Biochemist: Which surface does this minibinder cover on its target, a DUF6036 domain-containing protein from Pseudomonadota?

The target sequence is: MNLDPTFKLETALAKGLRELLELLEQSLDLKQPLQVYLAGGMAVHLYTGSRVTSDIDAEFAGRVILPSDLAVVVRLEDGSEQVVYLDTNYNPTFALMHEDYQEDSRRLNLGLGQIRVNVLSPVDLAVSKIARLADNDREDIRELVRLGLTNADEIEKRANEAIGGYVGGMEMLKMNLRDAVALARDAETASRPSSGSPEDPSPQP

The 82-residue starting binder is: KLSKKYKKQGGERIQHLVRIVLRVVKDVDVDDDYDDYMDDLEDLVNDPDVVLKDFLDLLIDFTKDKKPELYEQFKERRDELQ

Computed backbone of the complex, before any changes:
């Protein structure tokens, strides 16, 4: 398996993802490579190691018949078990998506034969959560920014570039965009090493 | 195919909208209407004045009888543009 050091691949959920995609490949009769684009909570987990999710949001490039109810059981580090399943109804049509999100996605090599896995870039992953901006989406954006994987300026620019192609309601989207940029900016400020209270000026040269 | 044909400077939004149409076609399970809708899509992308409303009209027509939940959302967005 070719490991990208950007991704957290040693977690139970990441191993569950690999097992699930291996089962999927065994169930499909692929005549050529199949591109898969991961989004949602599993994509956030692969960057952060901390987001818990039970469903895999994946977009498949091509016409494939997906098995219903494909799932694996993973044992999390606290000893609990979680079912992880492929969401066969995932459809990013009403997410805010930049025109280049697939081209700018990051390759994830899981050692599969015909399935080629790509993960939305951190900025595109953040932008994709703006249209709904539920509590989990807000926390996902904060975490991506806190870890320095993206930032408020990138999110704002990328989202504004994507707006012209959005097929859902614009007034709520614009309110959510303002809110998402604000929470990203707050997360940037909170994540910086603070020296605003000089408790001890650094004696280092 | 069609997405590669329409990728050009200033045309990347058209590529995105084409991708949305193709994704909906995959969801709706194409049948005898597939070629007709692909012809309509090609006509849209070859129109230098094409706008978002034109893509929404196509999406509305394609989903009206097959995916009412999608149809209602596309129609709502299209009505906002009037």
């Amino acid at each position: 398996m070719n490991l990208d050091p950007t991704f957290k691949l040693e977690t139970a959920l990441a191993k569950g993802l690999r097992e699930l995609l291996e089962l999927l490949e065994q169930s499909l009769d692929l005549k050529q490579p199949l591109q898969v684009y991961l989004a949602g909570g599993m994509a956030v987990h692969l960057y952060t190691g901390s987001r818990v999710t039970s469903d895999i949001d994946a977009e498949f490039a091509g016409r494939v018949i997906l098995p219903s109810d494909l799932a694996v059981v993973v044992r999390l580090e606290d000893g609990s078990e979680q079912v992880v399943y492929l969401d066969t109804n995932y459809n990013p049509t009403f997410a805010l998506m930049h025109e280049d999100y697939q081209e700018d996605s990051r390759r994830l090599n899981l050692g599969l034969g015909q399935i080629r896995v790509n993960v939305l870039s951190p900025v595109d992953l953040a932008v994709s959560k703006i249209a709904r901006l539920a509590d989990n989406d807000r926390e996902d954006i904060r975490e991506l920014v806190r870890l320095g994987l993206t930032n408020a300026d990138e999110i704002e620019k990328r989202a504004n570039e994507a707006i012209g192609g959005y097929v859902g309601g614009m007034e709520m989207l614009k309110m959510n965009l303002r809110d998402a940029v604000a929470l990203a900016r707050d997360a940037e400020t909170a994540s910086r090493p603070s020296s605003g209270s000089p408790e001890d000026p650094s004696p280092q040269p | 195919k069609l997405s590669k044909k329409y990728k050009k400077q200033g045309g990347e939004r058209i590529q995105h909208l084409v991708r949305i149409v193709l994704r909906v076609v995959k969801d709706v399970d194409v049948d005898d209407d597939y070629d007709d809708y692909m012809d309509d899509l090609e006509d849209l992308v070859n129109d230098p004045d094409v706008v978002l409303k034109d893509f929404l009209d196509l999406l509305i027509d394609f989903t009206k009888d097959k995916k009412p939940e999608l149809y209602e959302q596309f129609k709502e967005r299209r009505d906002e543009l009037q």

Structural biologist: Mostly loops and neighbouring helix segments, with acidic side chains, hydrophobic residues and exposed glycine backbone. All structures and binding outcomes here are computed rather than measured. Each variant is compared with the parent, meaning the best design so far.

Biochemist: I'm considering ordering the variant with binder Arg77 to His. Does it bind better or worse?

Structural biologist: Worse; predicted binding drops. Arg77, in helix 4, lies against target Val167, Gly168 and Met170 and hydrogen bonds to the Gly168 backbone. The variant has no reliable modelled placement, but histidine may lack the necessary reach.

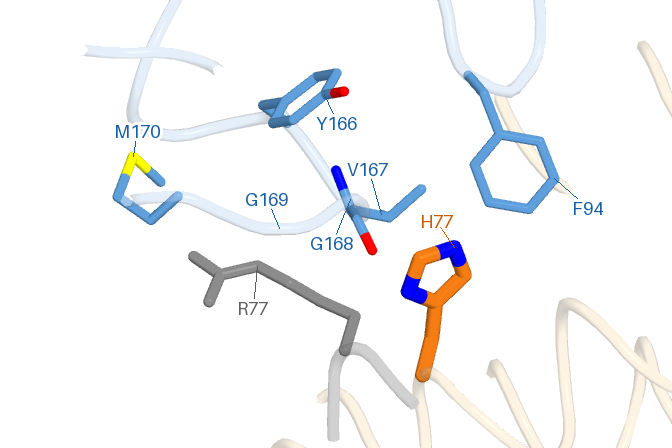
Arg77 to His near target Val167, Gly168 and Met170, with the old side chain gray, the new one orange and target residues blue. Only one of the repeated predictions is pictured each time, with dashes for its possible hydrogen bonds; the text follows the consensus of the predictions, so the two can differ.

Biochemist: Would Glu12 to Lys bind better or worse than the parent?

Structural biologist: Far better, by prediction. Glu12, in helix 1, puts a negative charge near target Asp100, whereas lysine forms a salt bridge with it. Turning repulsion into attraction probably outweighs the contacts lost with target Glu103 and Gly165. This becomes the parent.

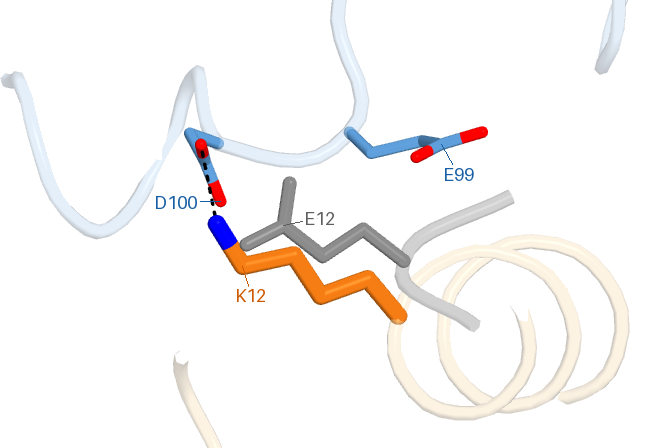
Glu12 to Lys beside target Glu99 and Asp100.

Biochemist: Up, down or flat: binding after Arg13 to Ala?

Structural biologist: Sharply down in the prediction. Arg13, in helix 1, links two target segments, pairing with Glu99 while lying over Gly164 and Gly165 and hydrogen bonding to the Gly164 backbone. Alanine only grazes Glu99.

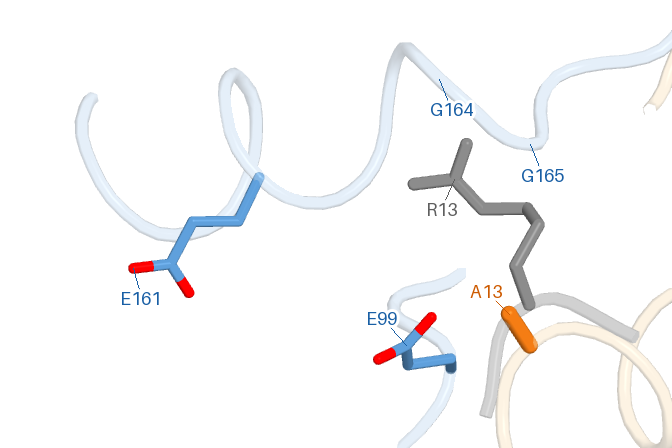
Arg13 to Ala with target Glu99, Gly164 and Gly165.

Biochemist: Is Lys12 to Arg, together with Arg19 to Lys, any worse or better at binding?

Structural biologist: It is predicted to be better, and both replacements carry forward. Arg12 forms salt bridges with target Asp100 and Glu103, where lysine reaches only Asp100. Further along helix 1, position 19 gives up its own bridge to Glu103 and just brushes target Gln102. Arginine's broad charged group may suit the paired acids, but neither replacement is tested alone.

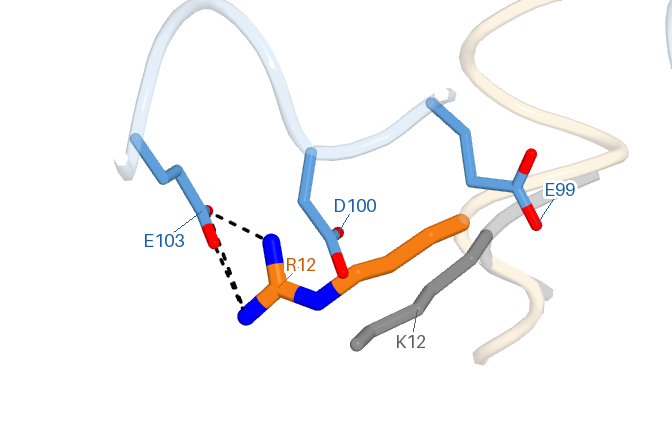
Lys12 to Arg with target Glu99, Asp100 and Glu103.

Biochemist: Is the Arg13 to Gly variant a tighter or looser binder?

Structural biologist: Much looser, as computed, with no dependable bound arrangement. Glycine cannot supply the parent's salt bridge to target Glu99 or its side-chain hydrogen bonds to the Glu161 and Gly164 backbone. It may also destabilize helix 1.

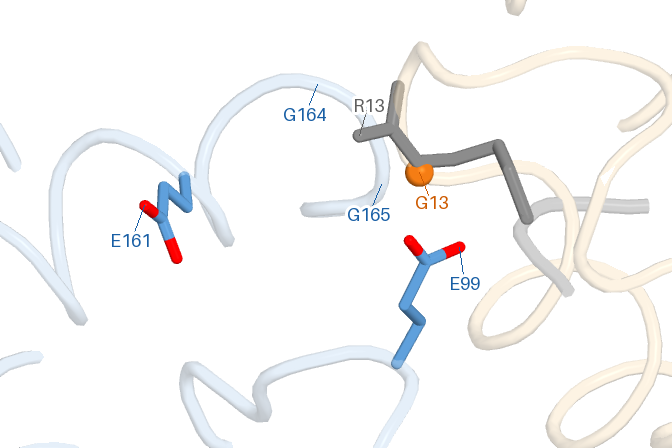
Arg13 to Gly with target Glu99, Glu161 and Gly164.

Biochemist: Describe how Leu56 to Phe binds compared with the parent.

Structural biologist: It is expected to bind far more weakly. Leu56, in helix 3, rests against target Val167. The variant cannot be placed with confidence, so I can only infer that a bulky, rigid ring fits poorly there.

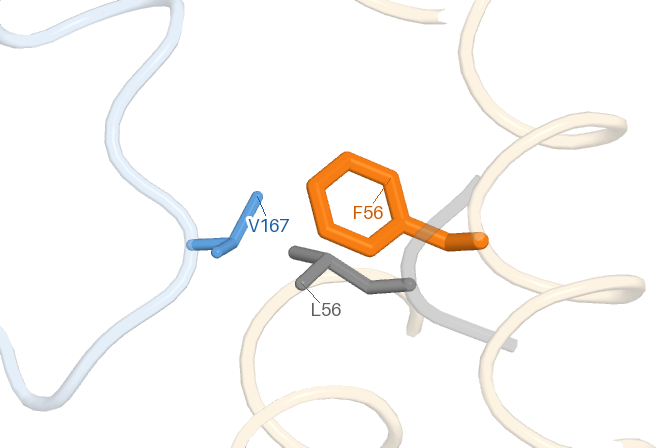
Leu56 to Phe beside target Val167.

Biochemist: Suppose I order Arg13 to Lys with His16 to Asn. Better or worse?

Structural biologist: Worse; predicted binding drops steeply. Lys13 pairs with target Asp100 and loses arginine's hold on the backbone, while binder Arg12 loses both salt bridges. Asn16, replacing a histidine that rests on target Met97 and Glu99, adds hydrogen bonds along that loop. These apparently fail to compensate, though the two effects cannot be separated.

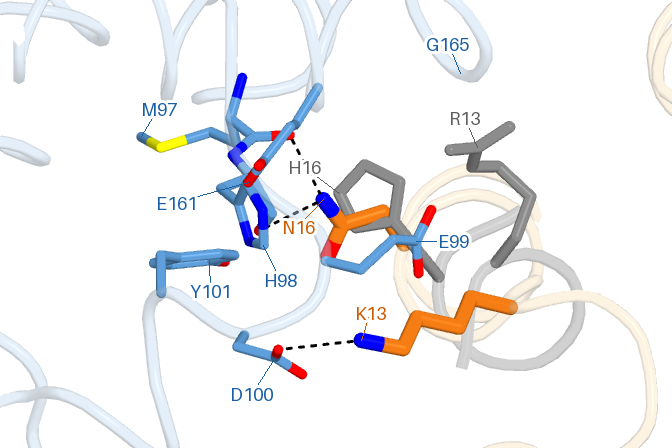
Arg13 to Lys and His16 to Asn with target Met97, His98, Glu99 and Asp100.

Biochemist: Would Lys19 to Arg plus Phe74 to Met bind better or worse?

Structural biologist: Far worse than the parent, by prediction. Phe74, in helix 4, touches both target Phe94 and Val167, while methionine keeps only Phe94. Arg19 gains a hydrogen bond to target Gln102. The lost hydrophobic contact is a plausible cause, but this pair does not isolate it.

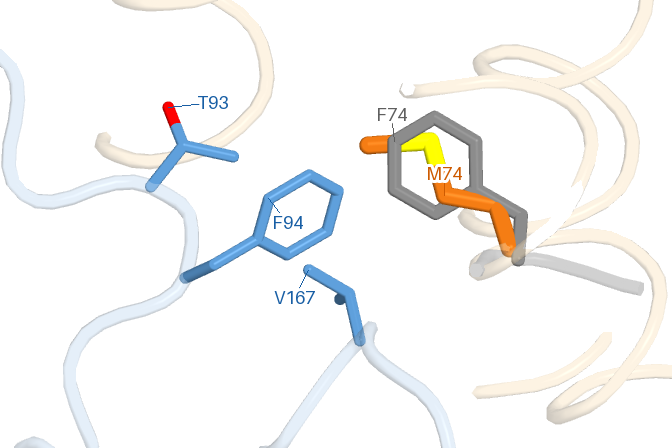
Phe74 to Met with target Thr93, Phe94 and Val167.

Biochemist: After Leu56 to Gln, is binding up, down or flat?

Structural biologist: Computed binding is far down, and no trustworthy complex emerges. A polar amide is probably a poor substitute for leucine against target Val167. Taken with the phenylalanine result, this suggests that both shape and hydrophobicity matter here.

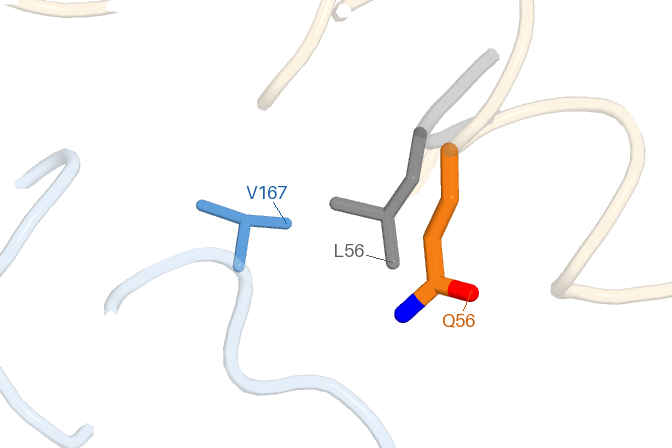
Leu56 to Gln, laid onto the parent's pose, beside target Val167.

Biochemist: Is Phe74 to Lys with Arg77 to Phe any worse or better at binding?

Structural biologist: It is predicted to be much worse, and its placement is uncertain. In the parent's arrangement, lysine would bring a charge against hydrophobic target Phe94 and Val167. Phenylalanine could not make the hydrogen bonds that binder Arg77 now donates to the backbone of target Ile163 and Tyr166.

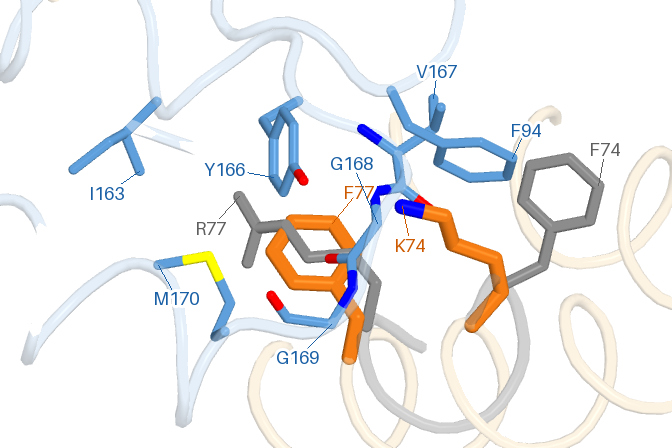
Phe74 to Lys and Arg77 to Phe, laid onto the parent's pose, with target Phe94, Ile163, Tyr166 and Val167.

Biochemist: Does Phe74 to Tyr give a tighter or looser binder?

Structural biologist: Much looser in the model. Tyrosine keeps the contact with target Val167 but loses Phe94. Only a hydroxyl is added, so the site seems intolerant of extra bulk or polarity at the ring's tip.

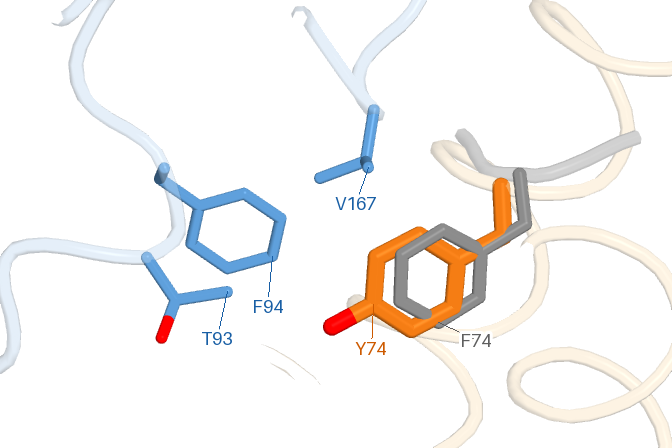
Phe74 to Tyr with target Thr93, Phe94 and Val167.

Biochemist: How does Leu59 to Ile with Phe74 to Val compare with the parent?

Structural biologist: It is predicted to bind far more weakly. Leu59, in helix 3, only skims target Val167, and isoleucine makes no consistent contact. Val74 touches target Phe94 but misses Val167, and binder Gln73 and Arg77 each lose a hydrogen bond to target backbone. Valine may be too short to span the site, although either replacement could contribute.

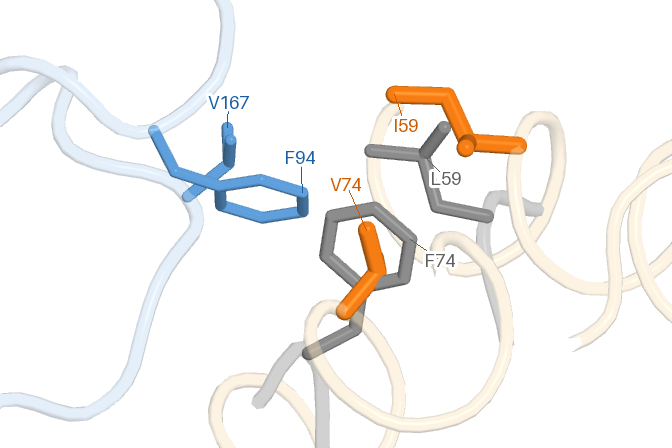
Leu59 to Ile and Phe74 to Val with target Phe94 and Val167.

Biochemist: If I order Leu52 to Phe, should I expect better or worse binding?

Structural biologist: Neither; predicted binding is about the same, so the parent stays. Leu52, in helix 3, makes only glancing contact, while the ring settles against target Gly165 and Val167. Losses elsewhere, including hydrogen bonds to the backbone of target Glu161 and Gly169, may offset that gain.

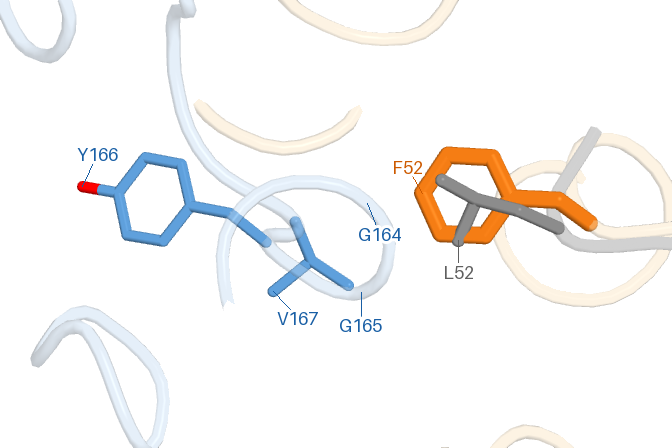
Leu52 to Phe with target Gly164, Gly165, Tyr166 and Val167.

Biochemist: Would Arg23 to Trp bind better or worse?

Structural biologist: About the same, as computed, and it is not kept. Arg23, in helix 1, forms a salt bridge with target Glu59 and lies against Asn91 and Pro92. Tryptophan covers the same residues without the charge, and binder Lys19 takes over the bridge, which may compensate.

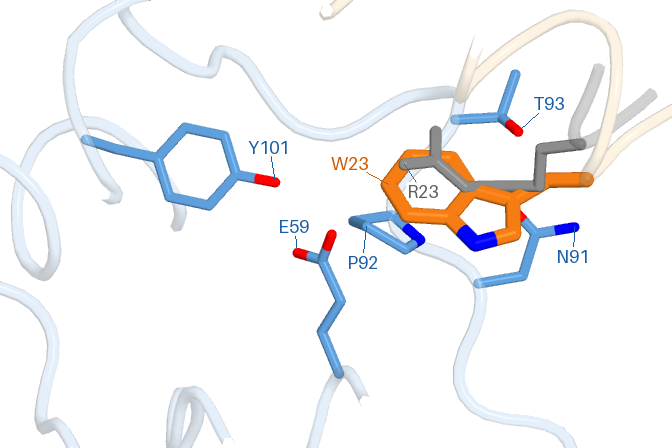
Arg23 to Trp with target Glu59, Asn91 and Pro92.

Biochemist: Up, down or flat for Arg13 to Leu?

Structural biologist: Predicted binding goes far down. Leucine scarcely reaches target Glu99, Gly164 and Gly165. Hydrophobic bulk apparently cannot replace arginine's charge and hydrogen bonds.

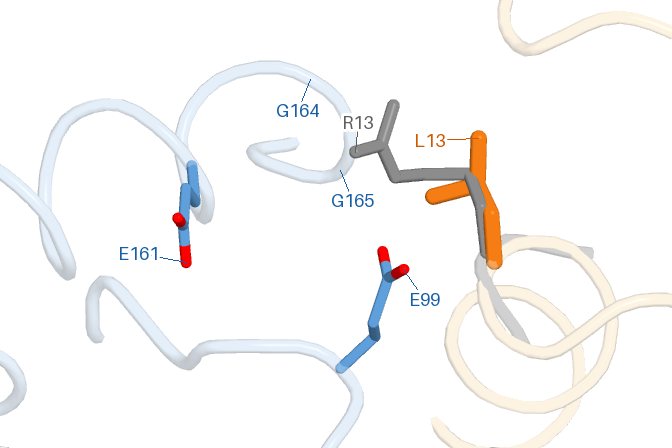
Arg13 to Leu with target Glu99, Gly164 and Gly165.

Biochemist: Is Glu76 to Asp with Arg77 to Glu any worse or better than the parent?

Structural biologist: It is far worse in the prediction, with no convincing bound position. Binder Glu76 touches target Gly169 and hydrogen bonds to the backbone of Glu171, close to its negative side chain. Aspartate shortens that reach, while Glu77 removes arginine's hydrogen bond donors and adds another acid. Either could hurt.

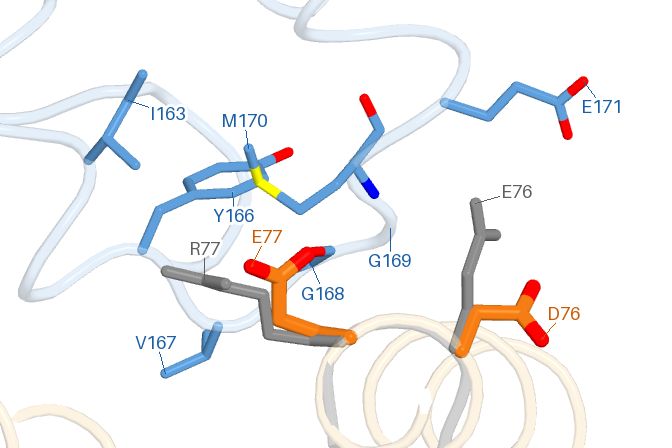
Glu76 to Asp and Arg77 to Glu, laid onto the parent's pose, with target Ile163, Tyr166, Gly169 and Glu171.

Biochemist: Is Leu70 to Tyr a tighter or looser binder?

Structural biologist: Tighter, by prediction, and it becomes the parent. Both side chains lie against target Phe94 from helix 4, so the contacts alone do not explain the gain. Packing between aromatic rings is one possibility.

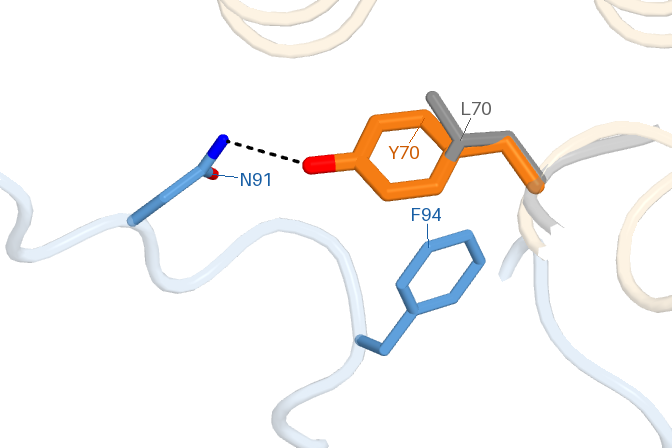
Leu70 to Tyr with target Asn91 and Phe94.

Biochemist: Which design comes out best overall?

Structural biologist: The one carrying Glu12 to Arg, Arg19 to Lys and Leu70 to Tyr. It is predicted to bind far better than the start, with a confidently modelled interface.

Its sequence is: KLSKKYKKQGGRRIQHLVKIVLRVVKDVDVDDDYDDYMDDLEDLVNDPDVVLKDFLDLLIDFTKDKKPEYYEQFKERRDELQ

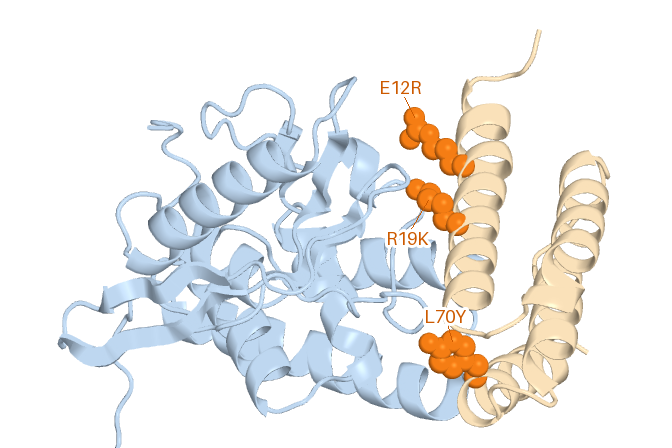
The final complex, with the target pale blue, the binder pale orange and side chains that differ from the start as orange spheres.

Biochemist: So what does this target want from a binder?

Structural biologist: On helix 1, the predictions favor a positive charge at position 12, facing target Asp100, and arginine at 13, joining target Glu99 to the backbone of Glu161 and Gly164. Around target Phe94 and Val167, they favor binder Leu56, Tyr70 and Phe74, the last touching both. They also favor binder Arg77, which donates hydrogen bonds to the backbone of target Ile163 and Tyr166.

Binder positions 23 and 52 accept the aromatic replacements tried, without predicted gain. The predictions argue against an acid at 12, giving up arginine at 13 or 77, a ring or polar amide at 56, and even an added hydroxyl at 74.